Reshaping a Nanobody Against the Oxidoreductase YfcG

The surface that this nanobody covers on the disulfide-bond oxidoreductase YfcG is built mostly from helices, together with a loop near the start of the chain. It mixes nonpolar leucines and alanines with charged, polar and aromatic side chains. All structures and binding outcomes here are computed predictions, not experimental measurements.

The target sequence is: MIDVYTAHTPNGVKVPIALEELGVPYRMHRINLGANEQKRPEFLRLNPNGRIPAIVDPEGPGGLPLSVFESGAILWYLAEKFPGLMPGDPVERIRALEYTFFQVGGIGPMFGQAGWFARHTERMPLAIDRYQAEARRLTAVLEARLQAVPWLAGHVYSVADVMNFGWLRAPQYAGVNLEEFPAVQGWVERIAARPAVLRGLQALA

The starting nanobody is: QVQLQESGGGLVQAGGSLRLSCAASGSTFEIFDTGWYRQAPGKQREFVAISVAGVKDYAGSVKGRFTISRDNAKNTVYLQMNSLEPEDTAVYYCNVESVFGSYWGQGTQVTVSA

Predicted complex (target, then binder):
Amino acid sequence: MIDVYTAHTPNGVKVPIALEELGVPYRMHRINLGANEQKRPEFLRLNPNGRIPAIVDPEGPGGLPLSVFESGAILWYLAEKFPGLMPGDPVERIRALEYTFFQVGGIGPMFGQAGWFARHTERMPLAIDRYQAEARRLTAVLEARLQAVPWLAGHVYSVADVMNFGWLRAPQYAGVNLEEFPAVQGWVERIAARPAVLRGLQALA
Amino acid sequence: QVQLQESGGGLVQAGGSLRLSCAASGSTFEIFDTGWYRQAPGKQREFVAISVAGVKDYAGSVKGRFTISRDNAKNTVYLQMNSLEPEDTAVYYCNVESVFGSYWGQGTQVTVSA
């Protein structure tokens, strides 16, 4: 049984959602971020960066226990091990990788920074404007893609969609209005309607 | 910090209606996912209703009778409960989700008499 160490954040919800989509049993370990449990020695053995999510797979490569951190690495590991979230088509598999890294290096950090500066007590207009503009620009990249294909990797729902959904379901945090991005809005709604997504979110509720 | 206050519970006869409210205060951050859960005496807390990105889902036992909604201007989440049955008797908890975490109210008692 896979052990999941996470919290209810845009990144933290990706793992239970992925496991529910794959139909894989898991044990949830909620990490109290307010009490800094992600900084305690027992968690730092799982992730030296001190951040959620992290997993332990007791039956990793060679049948040996494996810990994995970074939501992108976790989801990619799970999608390769269990059928259901990896495109079968080789080109679409590369597109899934592209939009996974797009989330890791773009959507996640830029939405996070946009929200942090927008809510900081000392107003810093240049920083706010810069990060919100980048968040909108990244969303426009997703909009153009989703006008052409139903899912980020192409014709099938994949790890790329789960990776980006966690942040795009909270666009207001980054100053993004999805009324400007109707393909993204429809895509978010389609993902939110999936029974596995609702179960994954409820597991952290 | 976010504080949640449920209201609207009470005693009602079977077949009656109640509207539960859950008001969020003490924060300027946006609430994006909302839900209602309930716990009857001696039972586990169970799912009642959820709204994720505007997409609503309900437990089978309440579908068609209960409706979740929200008023963003008031930071308030609602549960409209119609055609109440004695089996709906429980403490009802609202749940709101934000980027910073999951928040729960203290609960409001709903009692449905035969």

Numbering runs sequentially along each chain and follows no antibody scheme. Of the nanobody's binding loops, CDR1 lies against target Arg169, Ala170 and Gln172, CDR2 covers helical residues from Glu189 to Leu201, and CDR3 reaches His8, Pro10 and Tyr173, among others. Each round alters the baseline, meaning the best design so far.

The first round combines V52G/S102F. Binder Val52, in CDR2, rests on target Ala192, Leu198 and Leu201, while Ser102, in CDR3, grazes His8, Leu204 and Ala205. Predicted binding deteriorates sharply, and no reliable bound arrangement emerges. Glycine may leave a nonpolar gap, or phenylalanine may crowd its neighbours, but the two effects cannot be separated.

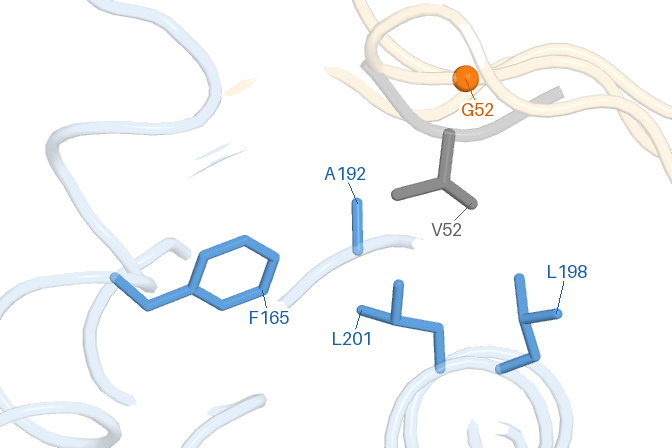
V52G is shown with the old side chain in gray, the new residue in orange, and target Phe165, Ala192, Leu198 and Leu201 in blue. Only one of the repeated predictions is pictured each time, with dashes for its possible hydrogen bonds; some don't hold up in repeat predictions, and the text doesn't count them.

Binder Phe29, in CDR1, has no consistent contact with the target. When F29L is introduced, modelled binding declines steeply and the nanobody's placement becomes uncertain. The contacts do not explain this result.

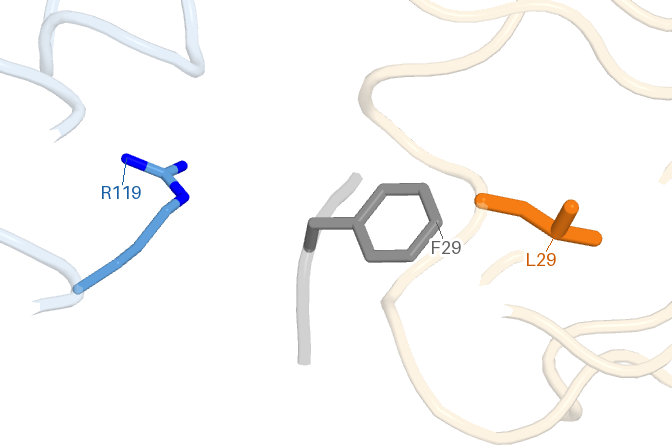
F29L appears near target Arg119, with the variant superimposed on the earlier design's pose.

Next comes D33Q/D57G. Binder Asp33, in CDR1, forms a salt bridge with target Arg169, and Asp57, in CDR2, lies against target Leu198. The pair is predicted to leave the nanobody binding less tightly. The complex cannot be modelled with confidence. Neutral glutamine cannot preserve the charge pairing, a plausible cost, although the glycine may also contribute.

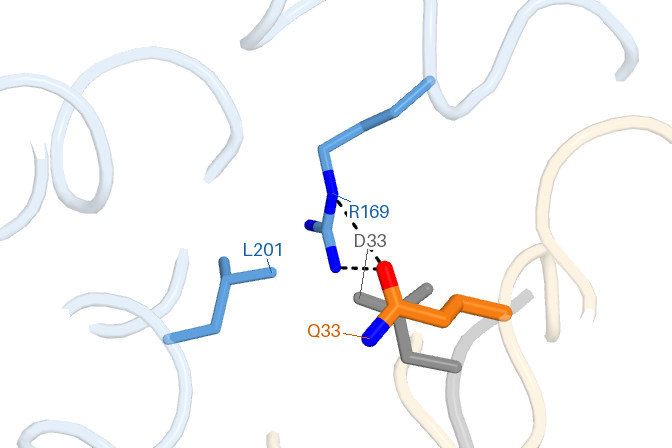
D33Q is shown beside target Arg169 and Leu201.

F29Q puts a polar amide in place of the CDR1 phenylalanine that lacks a steady target partner. The model expects binding to hold, and the baseline stays as it is. Gln29 brushes target Gln172, while binder Glu30 shifts from Gln172 to Arg119. The ring thus seems dispensable, though why glutamine is tolerated and leucine is not remains unclear.

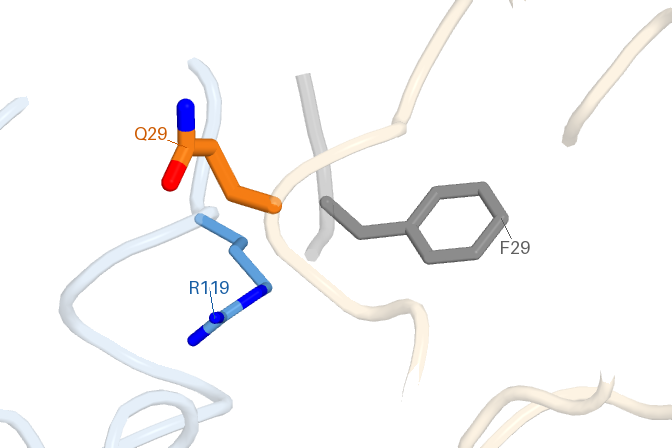
F29Q is shown near target Arg119.

F32V shrinks a CDR1 side chain that sits against target Arg169 and Ala170. Computed binding improves, and the change joins the baseline. Val32 keeps both contacts. In CDR3, Phe100 gains target Thr9 and Pro10, while Val99 loses Trp167. The smaller residue may let the neighbouring loop settle more favorably on the target.

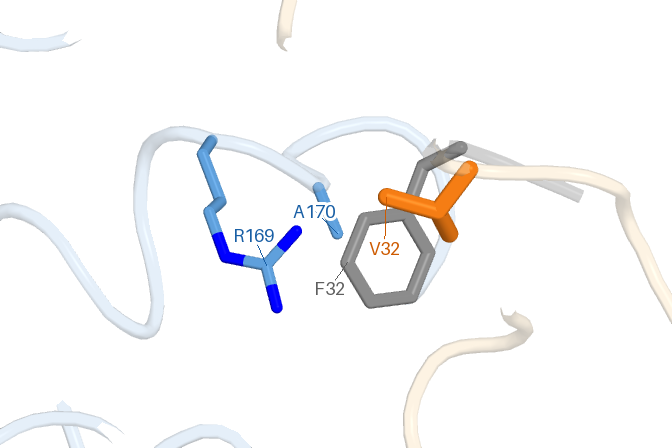
F32V is shown against target Arg169 and Ala170.

Binder Glu30, in CDR1, now only skims target Arg119, Gln172 and Tyr173. When E30W is introduced, predicted binding declines greatly. No dependable pose is found. Tryptophan adds considerable bulk and removes a negative charge near an arginine, and either could be responsible.

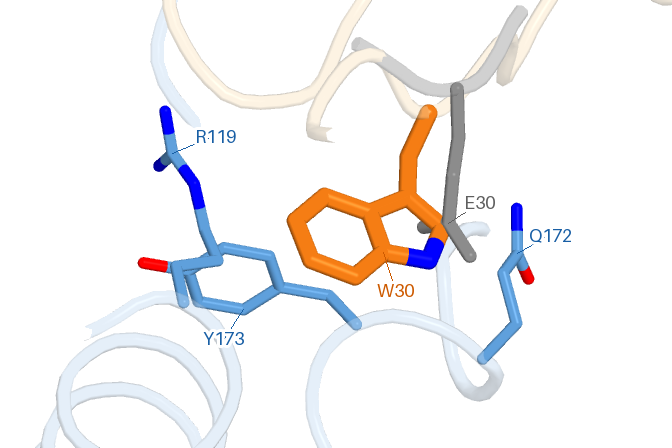
E30W is shown with target Arg119, Gln172 and Tyr173.

V52N alters the CDR2 valine that touches target Leu198 and Leu201 in this baseline. It is expected to leave the nanobody binding far less tightly, and the model cannot settle on a complex. An amide pressed against leucines would give up water without gaining hydrogen bonds, which probably makes it a poor match for this patch.

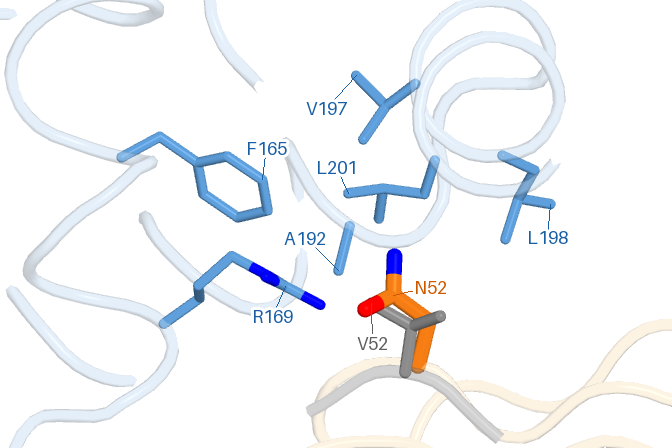
V52N is shown among target residues including Phe165, Ala192, Leu198 and Leu201.

D33F/V99I replaces both the binder aspartate paired with target Arg169 and the CDR3 valine resting on target Pro10 and Tyr173. The model expects binding to fall. Phe33 scarcely reaches Arg169, Ile99 keeps the valine's partners and adds Ala170, and binder Val52 loses Leu198. The missing salt bridge is a likely cost, though neither change is tested alone.

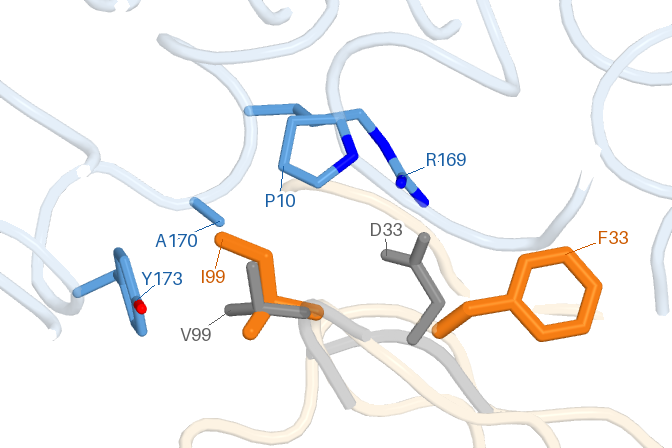
D33F/V99I is shown with target Pro10, Arg169, Ala170 and Tyr173.

D33E/F100G lengthens the acid that pairs with target Arg169 and removes the CDR3 ring lying on target Thr9, Pro10 and Tyr173. Predicted binding deteriorates. Glu33 retains the salt bridge, hydrogen bonds to His8 and touches Leu201, and binder Tyr37 gains Ala205, but Gly100 makes no lasting contact. Losing the ring may outweigh these additions.

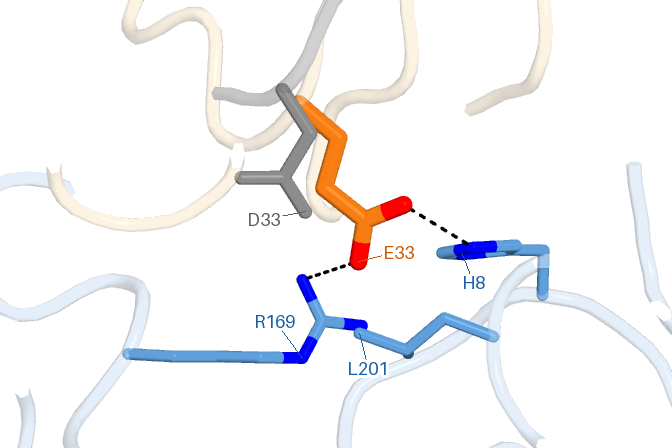
D33E is shown with target His8, Arg169 and Leu201.

Binder Ala53, in CDR2, makes glancing contact with target Val188, Glu189 and Ala192. When A53R is introduced, computed binding declines sharply, with no trustworthy placement of the nanobody. Although the nearby glutamate offers an opposite charge, there may be too little room for arginine's long side chain.

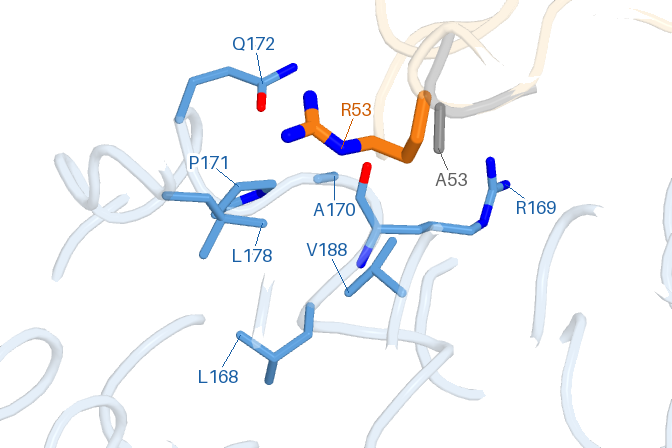
A53R is shown among target residues including Leu168, Arg169, Pro171 and Val188.

F100P changes only the binder phenylalanine that covers target Thr9, Pro10 and Tyr173. In the prediction, it leaves the nanobody bound less tightly. Pro100 just grazes His8 and Thr9, while binder Tyr37 gains Ala205 and binder Glu97 forms a salt bridge with Arg169. As with glycine, contacts gained elsewhere apparently fail to replace the broad aromatic surface.

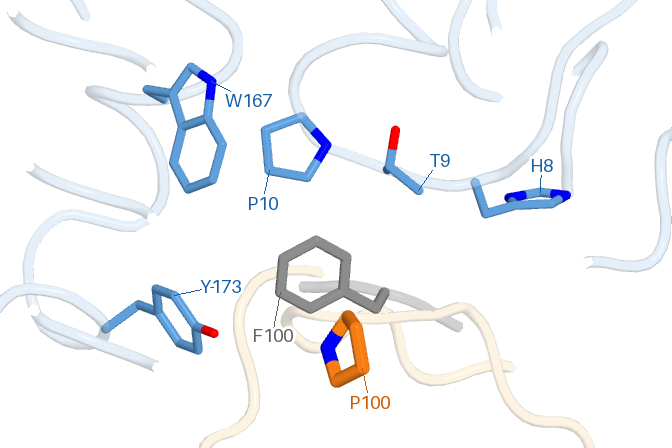
F100P is shown with target His8, Thr9, Pro10, Trp167 and Tyr173.

V52M puts a longer nonpolar side chain where the binder's valine meets target Leu198 and Leu201. The model expects binding to fall. Met52 touches both leucines and Ala192, and binder Glu97 again pairs with Arg169, so lost contacts are not the explanation. Perhaps compact valine fits with less strain, or loses less freedom on binding, than flexible methionine.

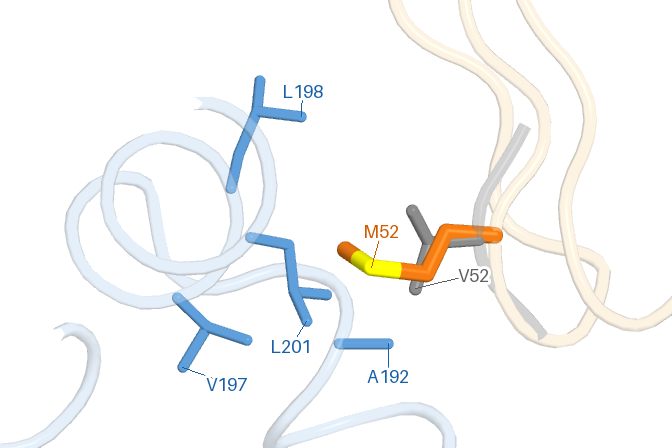
V52M is shown against target Ala192, Val197, Leu198 and Leu201.

S102V replaces the CDR3 serine that now rests against target His8 and Ala205. Modelled binding deteriorates. Val102 keeps both partners, and binder Glu97 gains the salt bridge to Arg169, so the contacts offer no clear cause. A preference for a small, polar residue would fit both this round and the earlier one containing phenylalanine here.

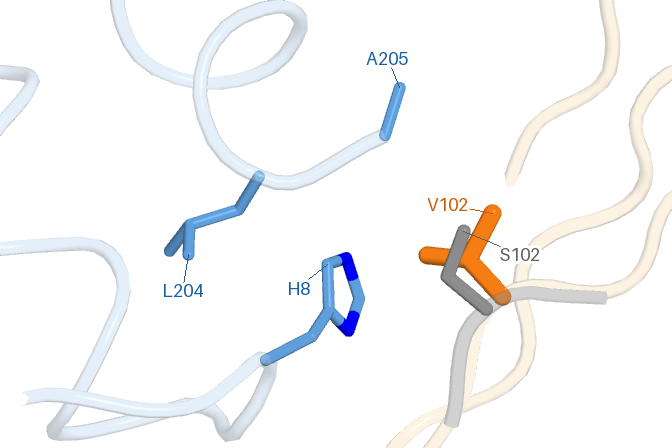
S102V is shown beside target His8, Leu204 and Ala205.

Binder Val99 lies against target Pro10 and Tyr173. When V99R is introduced, predicted binding declines steeply, and no convincing complex results. Arginine would bring a long, positively charged side chain into a largely nonpolar site near target Arg119, which could be costly through both burial and repulsion.

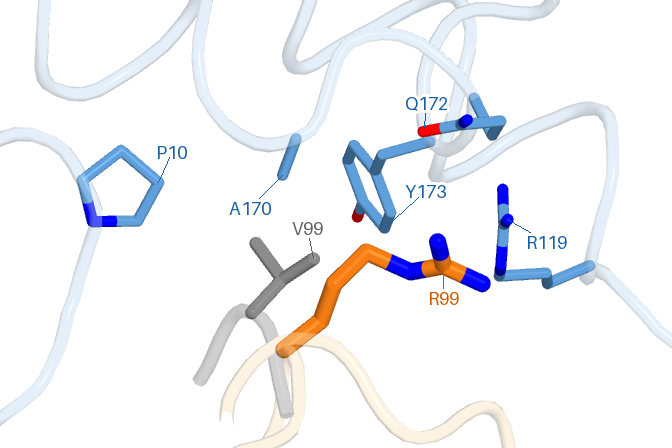
V99R is superimposed on the earlier design's pose, with target Pro10, Arg119, Ala170, Gln172 and Tyr173.

E30Y exchanges the CDR1 glutamate that lightly touches target Arg119, Gln172 and Tyr173. It is expected to leave the nanobody binding less tightly. Tyr30 nevertheless makes fuller contact with those same residues. Taken with the tryptophan result, this suggests that an acid near Arg119 is worth more than added aromatic packing.

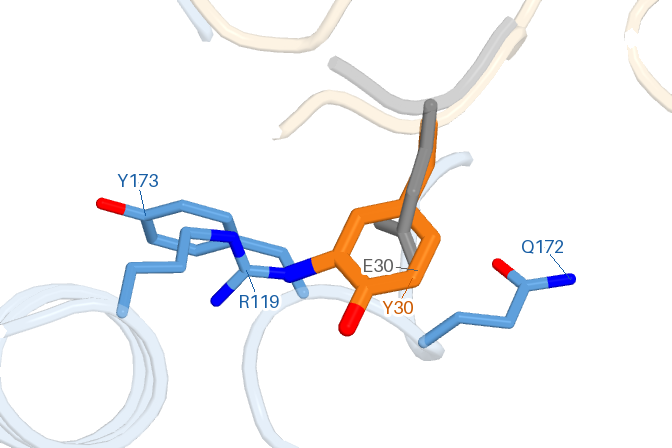
E30Y is shown with target Arg119, Gln172 and Tyr173.

D57T alters the CDR2 aspartate lying against target Leu198. The model expects binding to rise substantially, and the change is carried forward alongside F32V. Thr57 touches the same leucine, so the gain probably reflects better matched chemistry. Threonine removes a charge from a nonpolar contact and supplies a methyl group, whereas the glycine tried earlier offers no side chain to pack.

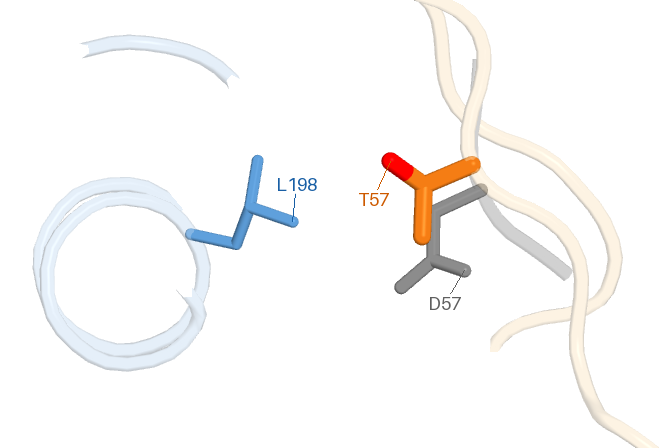
D57T is shown against target Leu198.

E97F/V99F makes two changes in CDR3, where Glu97 touches and hydrogen bonds to target His8, and Val99 meets Pro10 and Tyr173. Predicted binding improves, and both enter the baseline. Phe97 lies against His8, Leu201 and Ala205, and Phe99 against Ala170, Gln172 and Tyr173. Elsewhere in the binder, Asn95 gains Ala205, Ser102 loses His8, and Gly101 forms a hydrogen bond with His8, backbone to backbone. The rings may fill the interface more completely and reseat the loop, but neither can be credited alone.

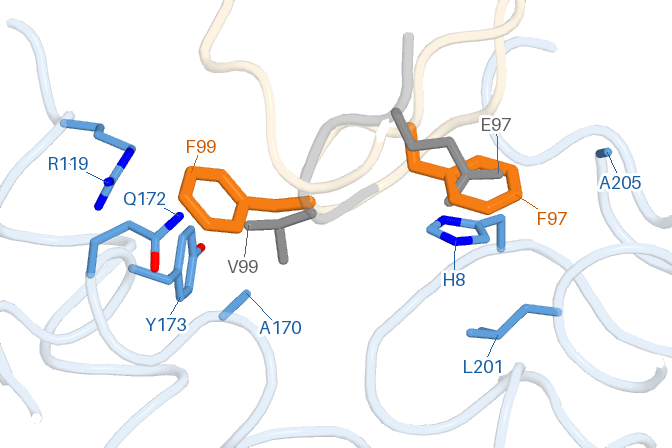
E97F/V99F is shown among target residues including His8, Ala170, Gln172, Tyr173, Leu201 and Ala205.

The best design overall carries F32V/D57T/E97F/V99F. Its interface is modelled with confidence, and its predicted binding is far better than that of the starting nanobody.

Its sequence is: QVQLQESGGGLVQAGGSLRLSCAASGSTFEIVDTGWYRQAPGKQREFVAISVAGVKTYAGSVKGRFTISRDNAKNTVYLQMNSLEPEDTAVYYCNVFSFFGSYWGQGTQVTVSA

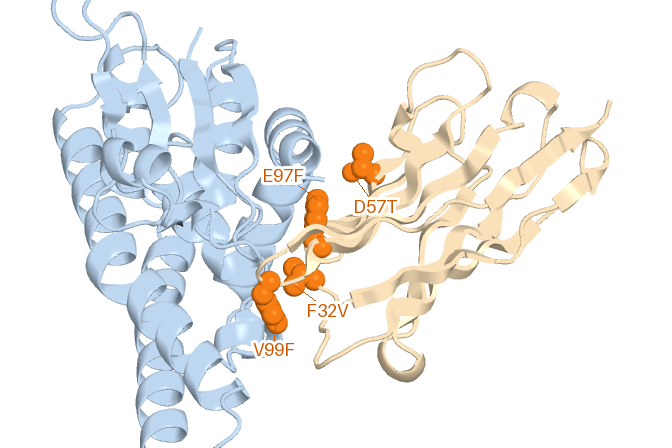
The final complex shows the target in pale blue and the nanobody in pale orange, with side chains that differ from the start as orange spheres.

Against the target's patch of Ala192, Leu198 and Leu201, the predictions favor compact, uncharged side chains in CDR2. Binder Ile50, Val52, Val55 and Thr57 cover this region, with threonine in place of aspartate giving the largest computed gain. Valine is preferred to asparagine or methionine at position 52, and alanine to arginine at 53.

In CDR1, the predictions favor acids facing the target's arginines, with Glu30 paired to Arg119 and Asp33 to Arg169 in the final model, and a small nonpolar Val32 against Ala170. In CDR3, they favor aromatic surface: Phe97 and Phe99, taken together, span target His8, Leu201 and Tyr173, while Phe100 covers Thr9 and Pro10. Binder Gly101 supplies a backbone hydrogen bond, and Ser102 and framework Trp104 rest on target Ala205.

The same predictions argue against aromatic residues at binder position 30, arginine at 99, valine at 102 and, for unclear reasons, leucine at 29. They also discourage removing the ring at 100 or, on evidence from paired changes only, the acid at 33. On this surface, they reward a match of size and chemistry more consistently than added contact.